# Tuning a nanobody against a plant MIF homolog

The target is a macrophage migration inhibitory factor (MIF) homolog from the flowering plant group Pentapetalae: MPCLYISTNINLDGVNIDPIFSQATTAVSTIIGKPEKFVMVILKGSVPISFEGNKEPAAYAEIVSMGGINSEVKRKLINTLGTILQSNLSIPRTRFFLKVFDTTVFRTKSKM

The starting binder is a nanobody: QVQLVESGGGLVQPGGSLRLSCAASGSISNVHKIGWYRQAPGEQRESVASMIDGEIIWYADSVKGRFTISRDNAKNTVALQMNSLKPEDTAVYYCHALIERGGRSRNYWGQGTQVTVSS

The predicted pose of the binder on its target:
Amino acid sequence: MPCLYISTNINLDGVNIDPIFSQATTAVSTIIGKPEKFVMVILKGSVPISFEGNKEPAAYAEIVSMGGINSEVKRKLINTLGTILQSNLSIPRTRFFLKVFDTTVFRTKSKM
Amino acid sequence: QVQLVESGGGLVQPGGSLRLSCAASGSISNVHKIGWYRQAPGEQRESVASMIDGEIIWYADSVKGRFTISRDNAKNTVALQMNSLKPEDTAVYYCHALIERGGRSRNYWGQGTQVTVSS
Repeated sequence: MPCLYISTNINLDGVNIDPIFSQATTAVSTIIGKPEKFVMVILKGSVPISFEGNKEPAAYAEIVSMGGINSEVKRKLINTLGTILQSNLSIPRTRFFLKVFDTTVFRTKSKM
Repeated sequence: QVQLVESGGGLVQPGGSLRLSCAASGSISNVHKIGWYRQAPGEQRESVASMIDGEIIWYADSVKGRFTISRDNAKNTVALQMNSLKPEDTAVYYCHALIERGGRSRNYWGQGTQVTVSS
């Protein structure tokens, strides 16, 4: 189950965030190769962020996924999520950071 | 300088179809996102369909299964095929692109084309 957590200093009050959730869900699903119904997206606005000694628009995101991660996937994730944030929130791509965690474990799981 | 020009809007009955086209002039070799927005009177402009980084095709939930976005790179155009149109699809439709030039990304908008779905 992929989980995308986004923190930004943008104030989201009055912003239509539904397109961000929908676009991010589709992007994560397509790029990682997991069904959309298993993608969680968390978006937190008004988080104080400092970068380059200033508080201009910025974002930090983390993706946690059990499998589906390689270098090409990481490259696509940062490009596409950067595009989504820039087009929806006007956050420059150079002020967006992404950390990707692959939590694949080698053990037998109980049937869900 | 990039210019976007929409065409194909008009009046159509509920259940009908329209095809919008967006012609781009100028260099668009580094397009991050291209697609369609719409705005009804008194409402905020909303994203309808987008091609993101050449790999992701996204649709708003309200139009999934009815609208199809496509791109003709040879003609430098993006189209929106709108089927099974409903009165709530009535809006001005705008072509939009996010294009990187000289290390900077910029938004480009067309003038808009009116789509009216009414009996």

The site is mostly helical, spanning target residues S22 to I31 and K76 to S87, with R93 on a loop. Numbering is sequential along each chain, with no antibody scheme applied. Every structure and outcome here is computed, and nothing has been measured.

Each variant makes substitutions in the running best, initially the starting binder, and is compared with it.

## 1. I52→W

Problem: Binder I52, in CDR2, rests against target Q23 and T83. Is I52→W a predicted upgrade?

Solution: Yes, an upgrade, and it becomes the running best. Tryptophan keeps those contacts and reaches target I84 and S87, though binder D53 loses its hydrogen bond to target T83. The broad ring probably buries more surface between the helices.

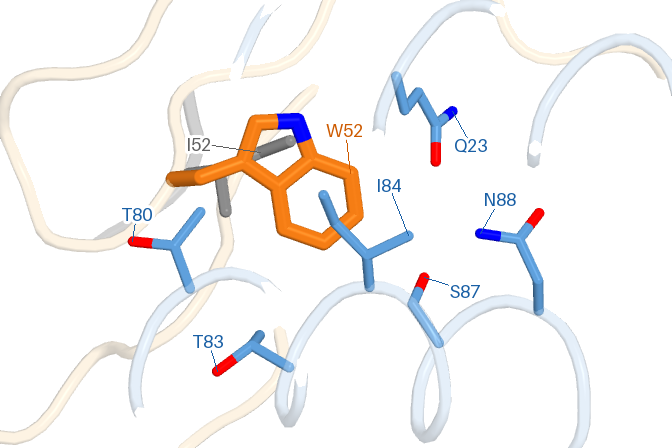
I52→W near target Q23, T83, I84 and S87, with the old side chain gray, the new one orange and target residues blue. Here and below, any dashes link polar atoms that lie close in one sampled model; the discussion ignores those that don't recur across predictions.

## 2. K33→S

Problem: Binder K33, in CDR1, now only grazes target T83 and S87. Should K33→S be considered a predicted downgrade?

Solution: No, a large upgrade, and it is carried forward. Serine just brushes target T83, but its neighbors shift. Binder H32 hydrogen-bonds to target R93, W52 trades target T83 and S87 for A27 and T80, and D53 loses a bond to the target T80 backbone. Removing a long, charged side chain may let the interface settle.

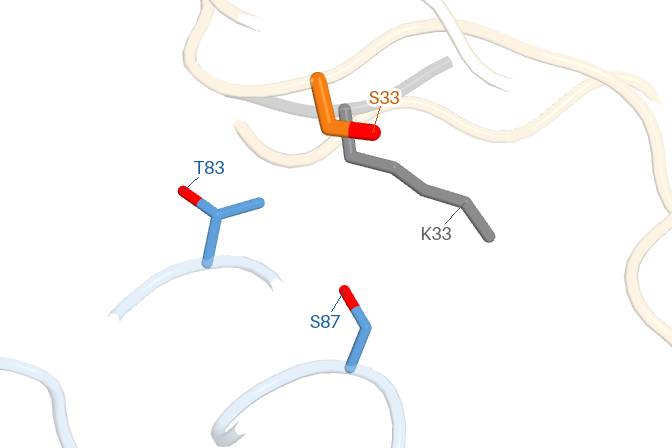
K33→S beside target T83 and S87.

## 3. D53→M and L98→I

Problem: Binder D53 lightly touches target N79 and T80, while L98, in CDR3, lies against target T83 and Q86. Would I regret ordering D53→M with L98→I?

Solution: No, predicted binding improves, and both join the running best. M53 lies along target K76 and N79, and I98 keeps leucine's partners. Binder H32 leaves target T83 and moves its hydrogen bond from R93 to N79, while binder S105 meets target R93. Methionine may suit the hydrocarbon stem of K76, but neither substitution can take sole credit.

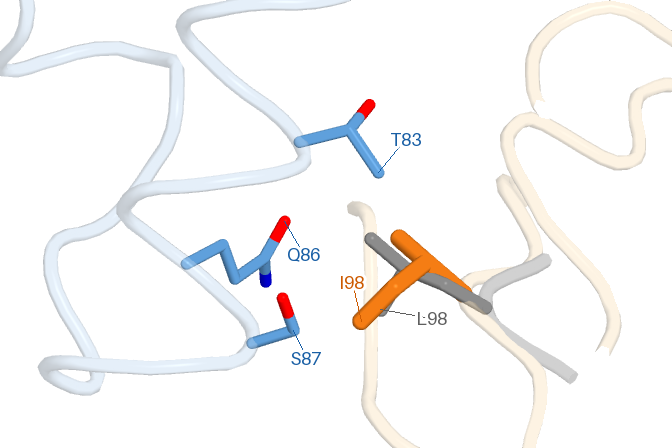
L98→I beside target T83, Q86 and S87.

## 4. W58→L

Problem: Binder W58, in CDR2, hydrogen-bonds to target S22 and covers S22, Q23 and T26. Which way does predicted affinity move with W58→L?

Solution: Sharply downward, with no reliable model of the complex. Leucine lacks both the flat ring and its hydrogen-bond donor, and either could matter.

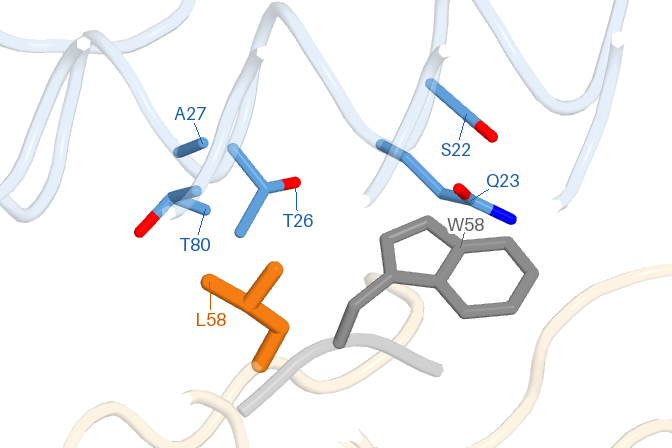
W58→L near target S22, Q23 and T26.

## 5. W52→E

Problem: Binder W52 nestles among target Q23, A27, T80 and I84. What would you anticipate from W52→E?

Solution: A steep predicted decline, leaving the binder's placement uncertain. Glutamate probably sacrifices nonpolar contact while putting a charge where nothing balances it.

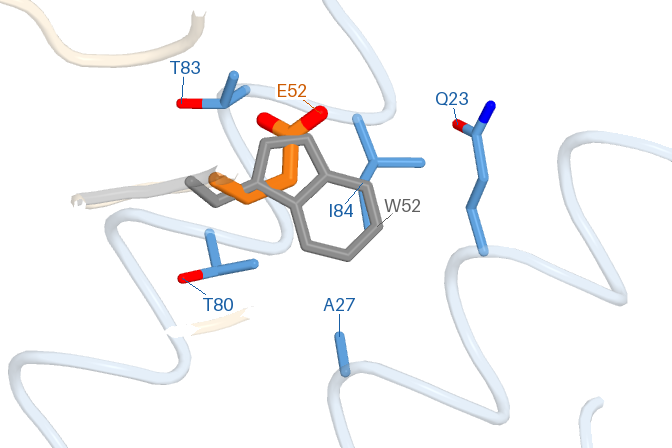
W52→E, overlaid on the earlier design's pose, near target Q23, A27, T80 and I84.

## 6. W58→P and R106→D

Problem: Binder W58 contacts target S22, Q23 and T26, while R106, in CDR3, skims target Q86. Is a variant with W58→P and R106→D predicted to bind less well?

Solution: Yes, much less well, and no dependable complex emerges. Given variant 4, losing tryptophan could be enough, and proline may also distort the strand. The charge reversal's own effect is unknown.

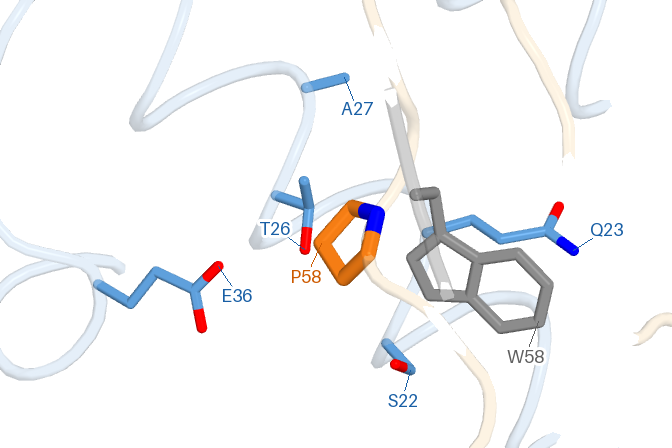
W58→P, overlaid on the earlier design's pose, near target S22, Q23 and T26.

## 7. I56→K

Problem: Binder I56, in CDR2, sits against target T30 and I31. Is I56→K a predicted upgrade?

Solution: No, a large downgrade, with no trustworthy binding geometry. This largely nonpolar patch probably favors a snug hydrocarbon side chain over a flexible, charged one.

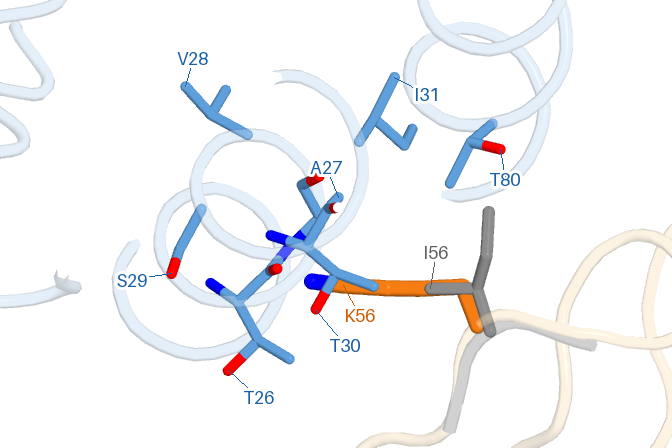
I56→K, overlaid on the earlier design's pose, near target A27, T30 and I31.

## 8. E55→D and I56→F

Problem: Binder E55, in CDR2, forms a salt bridge with target K76, and I56 meets target T30 and I31. Is E55→D with I56→F a predicted downgrade?

Solution: Yes, a large one. D55 finds no stable partner, and F56 leaves target I31 to spread over T26, A27, T30 and T80. Binder W52 swaps target A27 and T80 for T83, and H32 loses its bond to target N79. The bulky ring may crowd W52, though aspartate's shorter reach could contribute.

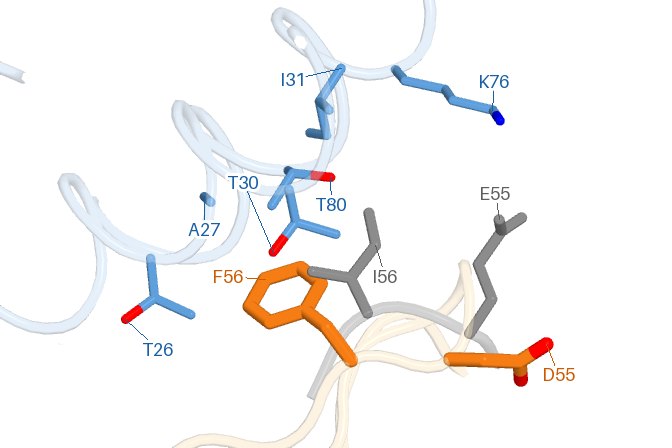
E55→D and I56→F near target T26, T30, I31 and K76.

## 9. I57→L

Problem: Binder I57, in CDR2, has only a glancing contact with target T26. Would I regret ordering I57→L?

Solution: Probably, as predicted binding gets much worse. Leucine grazes the same residue, but binder H32 loses its bond to target N79, and M53 leaves target K76. The local contacts don't explain so large a drop. Perhaps isoleucine's β-branching steadies the strand between binder I56 and W58.

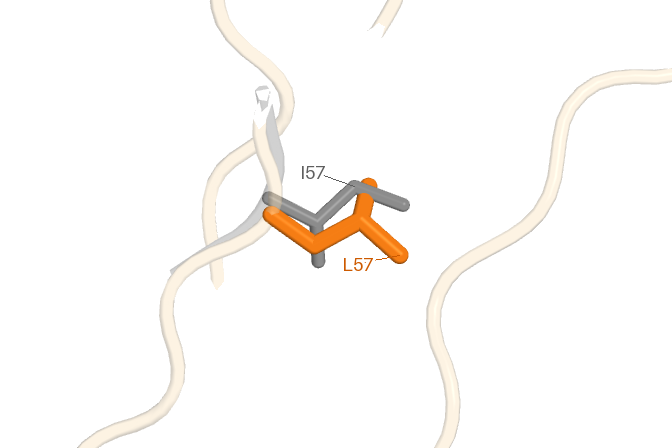
I57→L, with no target residue close enough to be drawn.

## 10. M53→D and W58→F

Problem: Binder M53 lines target K76 and N79, and W58 covers target S22, Q23 and T26. Where does predicted affinity go with M53→D and W58→F?

Solution: Far downward, and the complex cannot be modelled convincingly. Phenylalanine is aromatic but cannot donate tryptophan's hydrogen bond. Earlier designs accommodate D53, which points toward position 58 without isolating it.

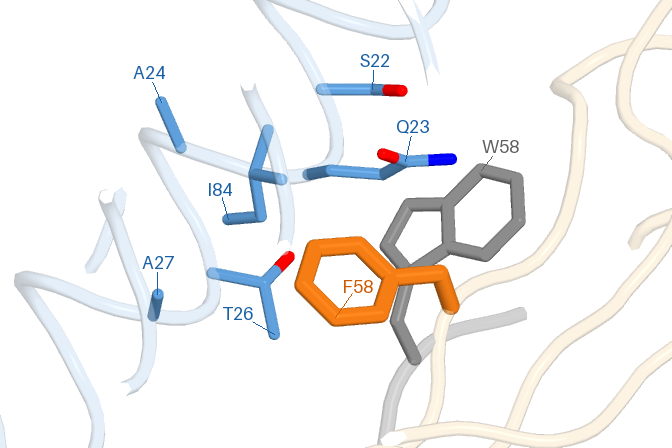
W58→F near target S22, Q23 and T26.

## 11. E55→H

Problem: Binder E55 pairs with the charge of target K76. What would you anticipate from E55→H?

Solution: Essentially no predicted change, so E55 stays. Histidine only brushes target K76, while binder S105 gains a hydrogen bond to target Q86. The salt bridge appears dispensable, perhaps because water competes for both charges.

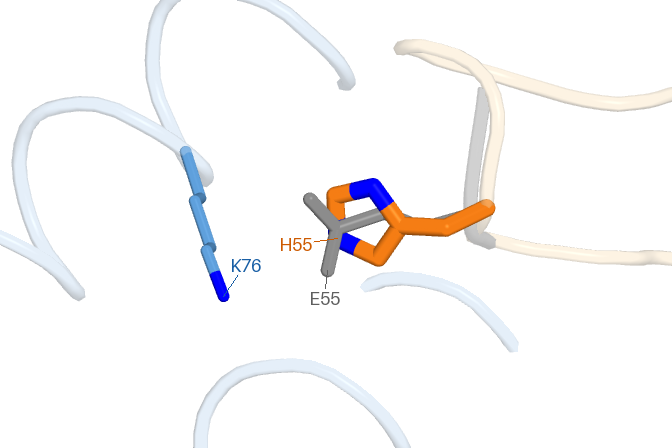
E55→H beside target K76.

## 12. M53→K and I57→Q

Problem: Binder M53 rests along target K76 and N79, and I57 skims target T26. Is a variant with M53→K and I57→Q predicted to bind less well?

Solution: Yes, far less well, with no clear placement on the target. The new lysine may repel target K76, but position 57 is sensitive too, so either substitution could be responsible.

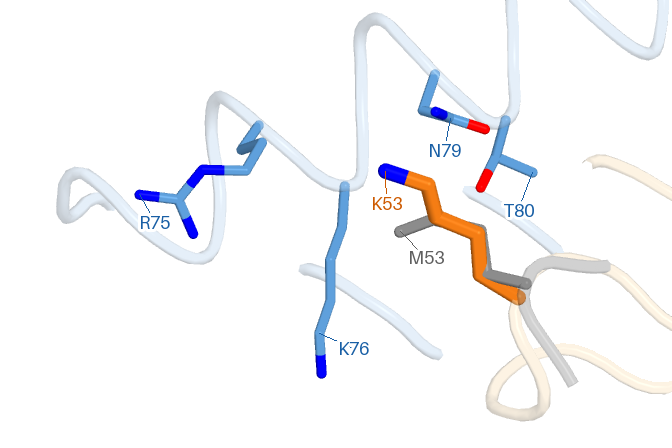
M53→K, overlaid on the earlier design's pose, near target R75, K76 and N79.

## 13. I56→V

Problem: Binder I56 leans on target T30 and I31. Is I56→V a predicted upgrade?

Solution: No, a downgrade. Valine keeps both partners, but binder H32, I98 and S105 lose their hold on target N79, T83 and R93, respectively. Being one carbon smaller may loosen the fit enough to shift the binder.

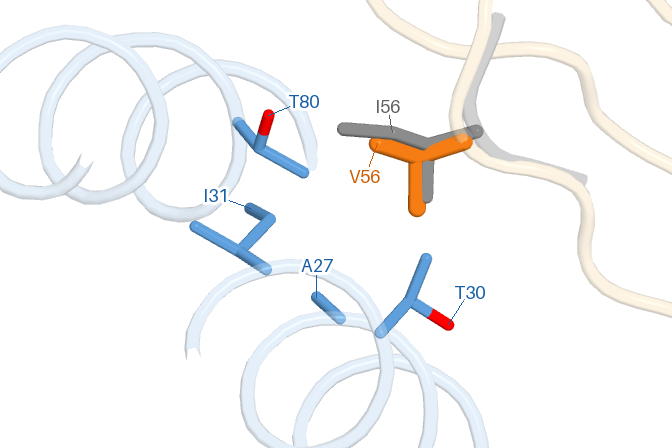
I56→V near target T30 and I31.

## 14. M53→F

Problem: Binder M53 contacts target K76 and N79. Should M53→F count as a predicted downgrade?

Solution: No, essentially a lateral move, and M53 remains. Phenylalanine covers target N79 and T80. Binder H32 trades its bond to target N79 and its packing against R93 for a bond to R93, while I56 gains target T80 and W52 loses target A27. This position seems to accept different large nonpolar shapes.

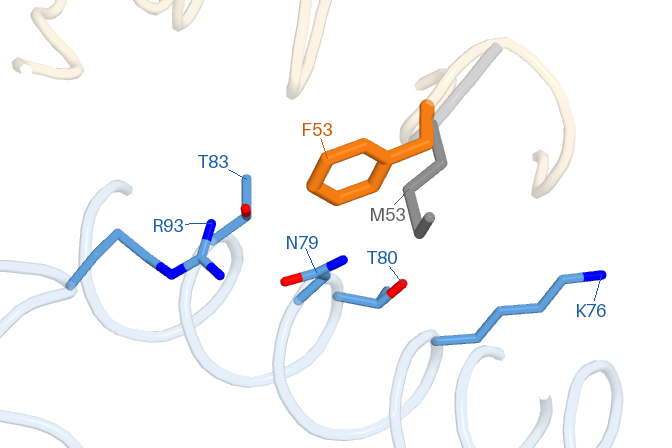
M53→F near target K76, N79 and T80.

## 15. N107→G

Problem: Binder N107, in CDR3, lightly touches target Q86 and S87. Would I regret ordering N107→G?

Solution: Not really, as predicted binding is about unchanged, and N107 stays. Glycine makes no lasting contact, while binder S105 gains a hydrogen bond to target Q86. The asparagine probably contributes little.

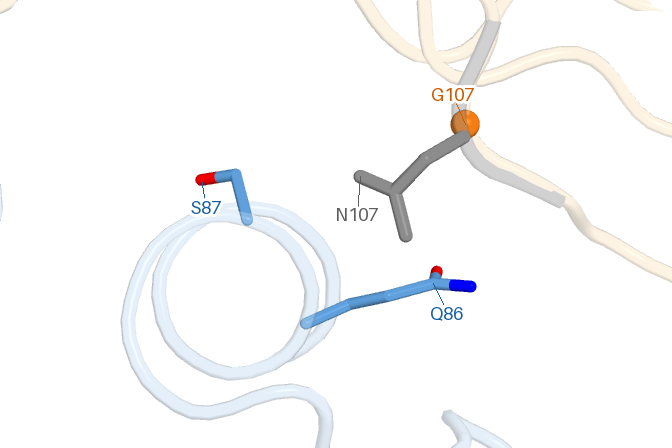
N107→G beside target Q86 and S87.

## 16. E55→P and I56→V

Problem: Binder E55 bridges to target K76, and I56 abuts target T30 and I31. Which way does predicted affinity move with E55→P and I56→V?

Solution: Downward. P55 grazes target T30, and V56 adds target T26 and A27. Binder H32 and W52 gain target T83, but W52 loses target A27, and M53 leaves target K76 and N79. Valine alone also lowers predicted binding, so proline's share is unclear.

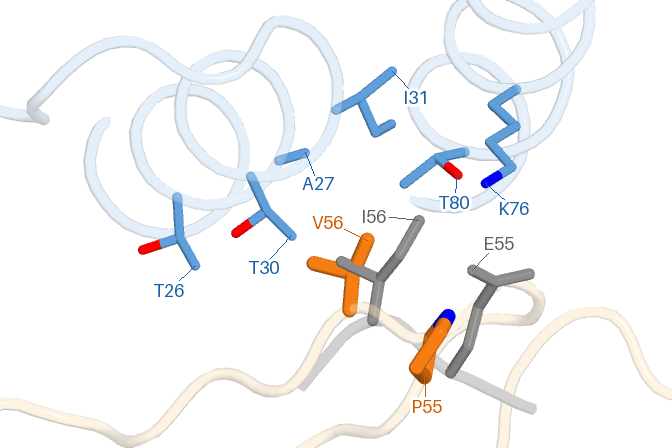
E55→P and I56→V near target T26, T30, I31 and K76.

## 17. S33→L and S105→A

Problem: Binder S33 brushes target T83. Binder S105, in CDR3, touches target R93 and makes a backbone hydrogen bond to Q86. What would you anticipate from S33→L with S105→A?

Solution: Essentially no predicted change, so neither is kept. L33 settles against target T83, and A105 keeps the backbone bond but loses target R93. Binder W52 swaps target A27 for T83, and I56 gains target T80. Unless the substitutions offset each other, leucine's tolerance suggests that lysine's charge or reach was the drawback at position 33.

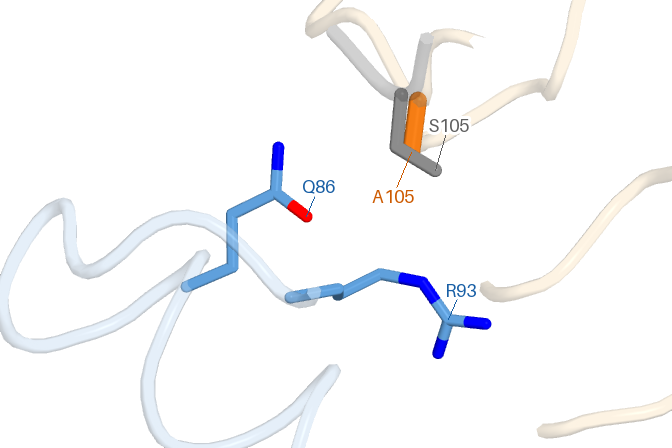
S105→A beside target Q86 and R93.

## 18. S105→K

Problem: Binder S105 meets target R93 and has a backbone hydrogen bond to Q86. Is S105→K predicted to bind less well?

Solution: Yes, less well. Lysine keeps both contacts, but binder H32 loses target N79 and R93, and M53 loses target K76. A positive charge beside target R93 may push the binder out of position.

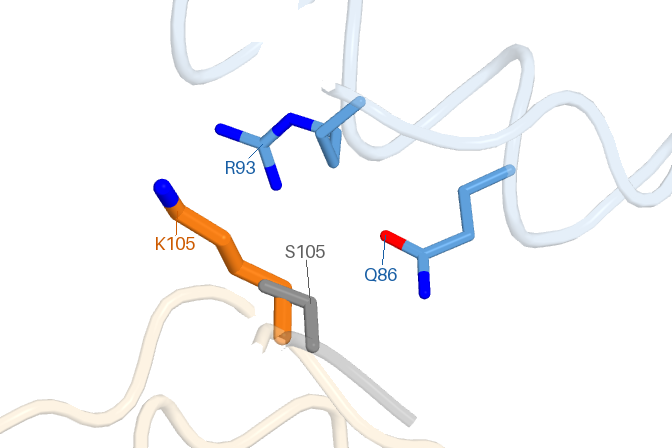
S105→K beside target Q86 and R93.

## The overall best

Variant 3, carrying K33→S, I52→W, D53→M and L98→I, is the overall best. Its interface is modelled with confidence, and it is predicted to bind far better than the starting nanobody.

Its sequence is: QVQLVESGGGLVQPGGSLRLSCAASGSISNVHSIGWYRQAPGEQRESVASMWMGEIIWYADSVKGRFTISRDNAKNTVALQMNSLKPEDTAVYYCHAIIERGGRSRNYWGQGTQVTVSS

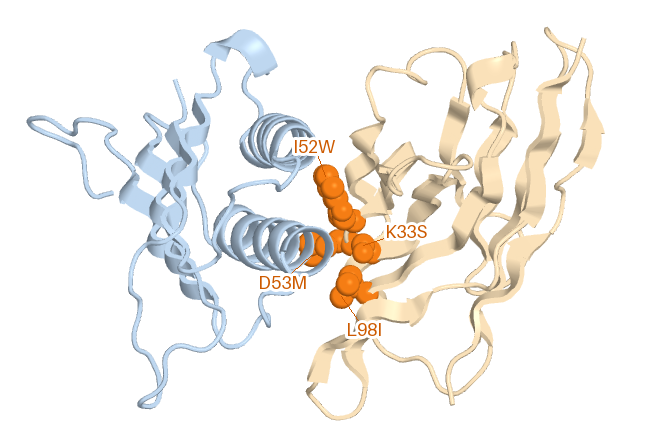
The final complex, with the target pale blue, the binder pale orange and side chains that differ from the start as orange spheres.

## What this target wants

The predictions favor a largely nonpolar CDR2 surface. Binder W52 supplies a broad ring against target Q23, A27, T80 and I84, I56 fits target T30 and I31, and W58 covers target S22, Q23 and T26 with a hydrogen bond to S22. Binder position 57 favors isoleucine despite little direct contact, and 53 accepts methionine or phenylalanine near target N79.

Around that core, binder H32 meets target N79 and R93, and I98 meets target T83 and Q86, though neither is tested alone. The predictions favor an uncharged residue at binder position 33 and a small one at 105, with a backbone bond to target Q86. The side chains at binder positions 55 and 107 appear more negotiable.

The changes to avoid, by these predictions, are replacing binder W58 or I57, resizing I56, adding charge at 52 or 56, and placing lysine at 33 or 105.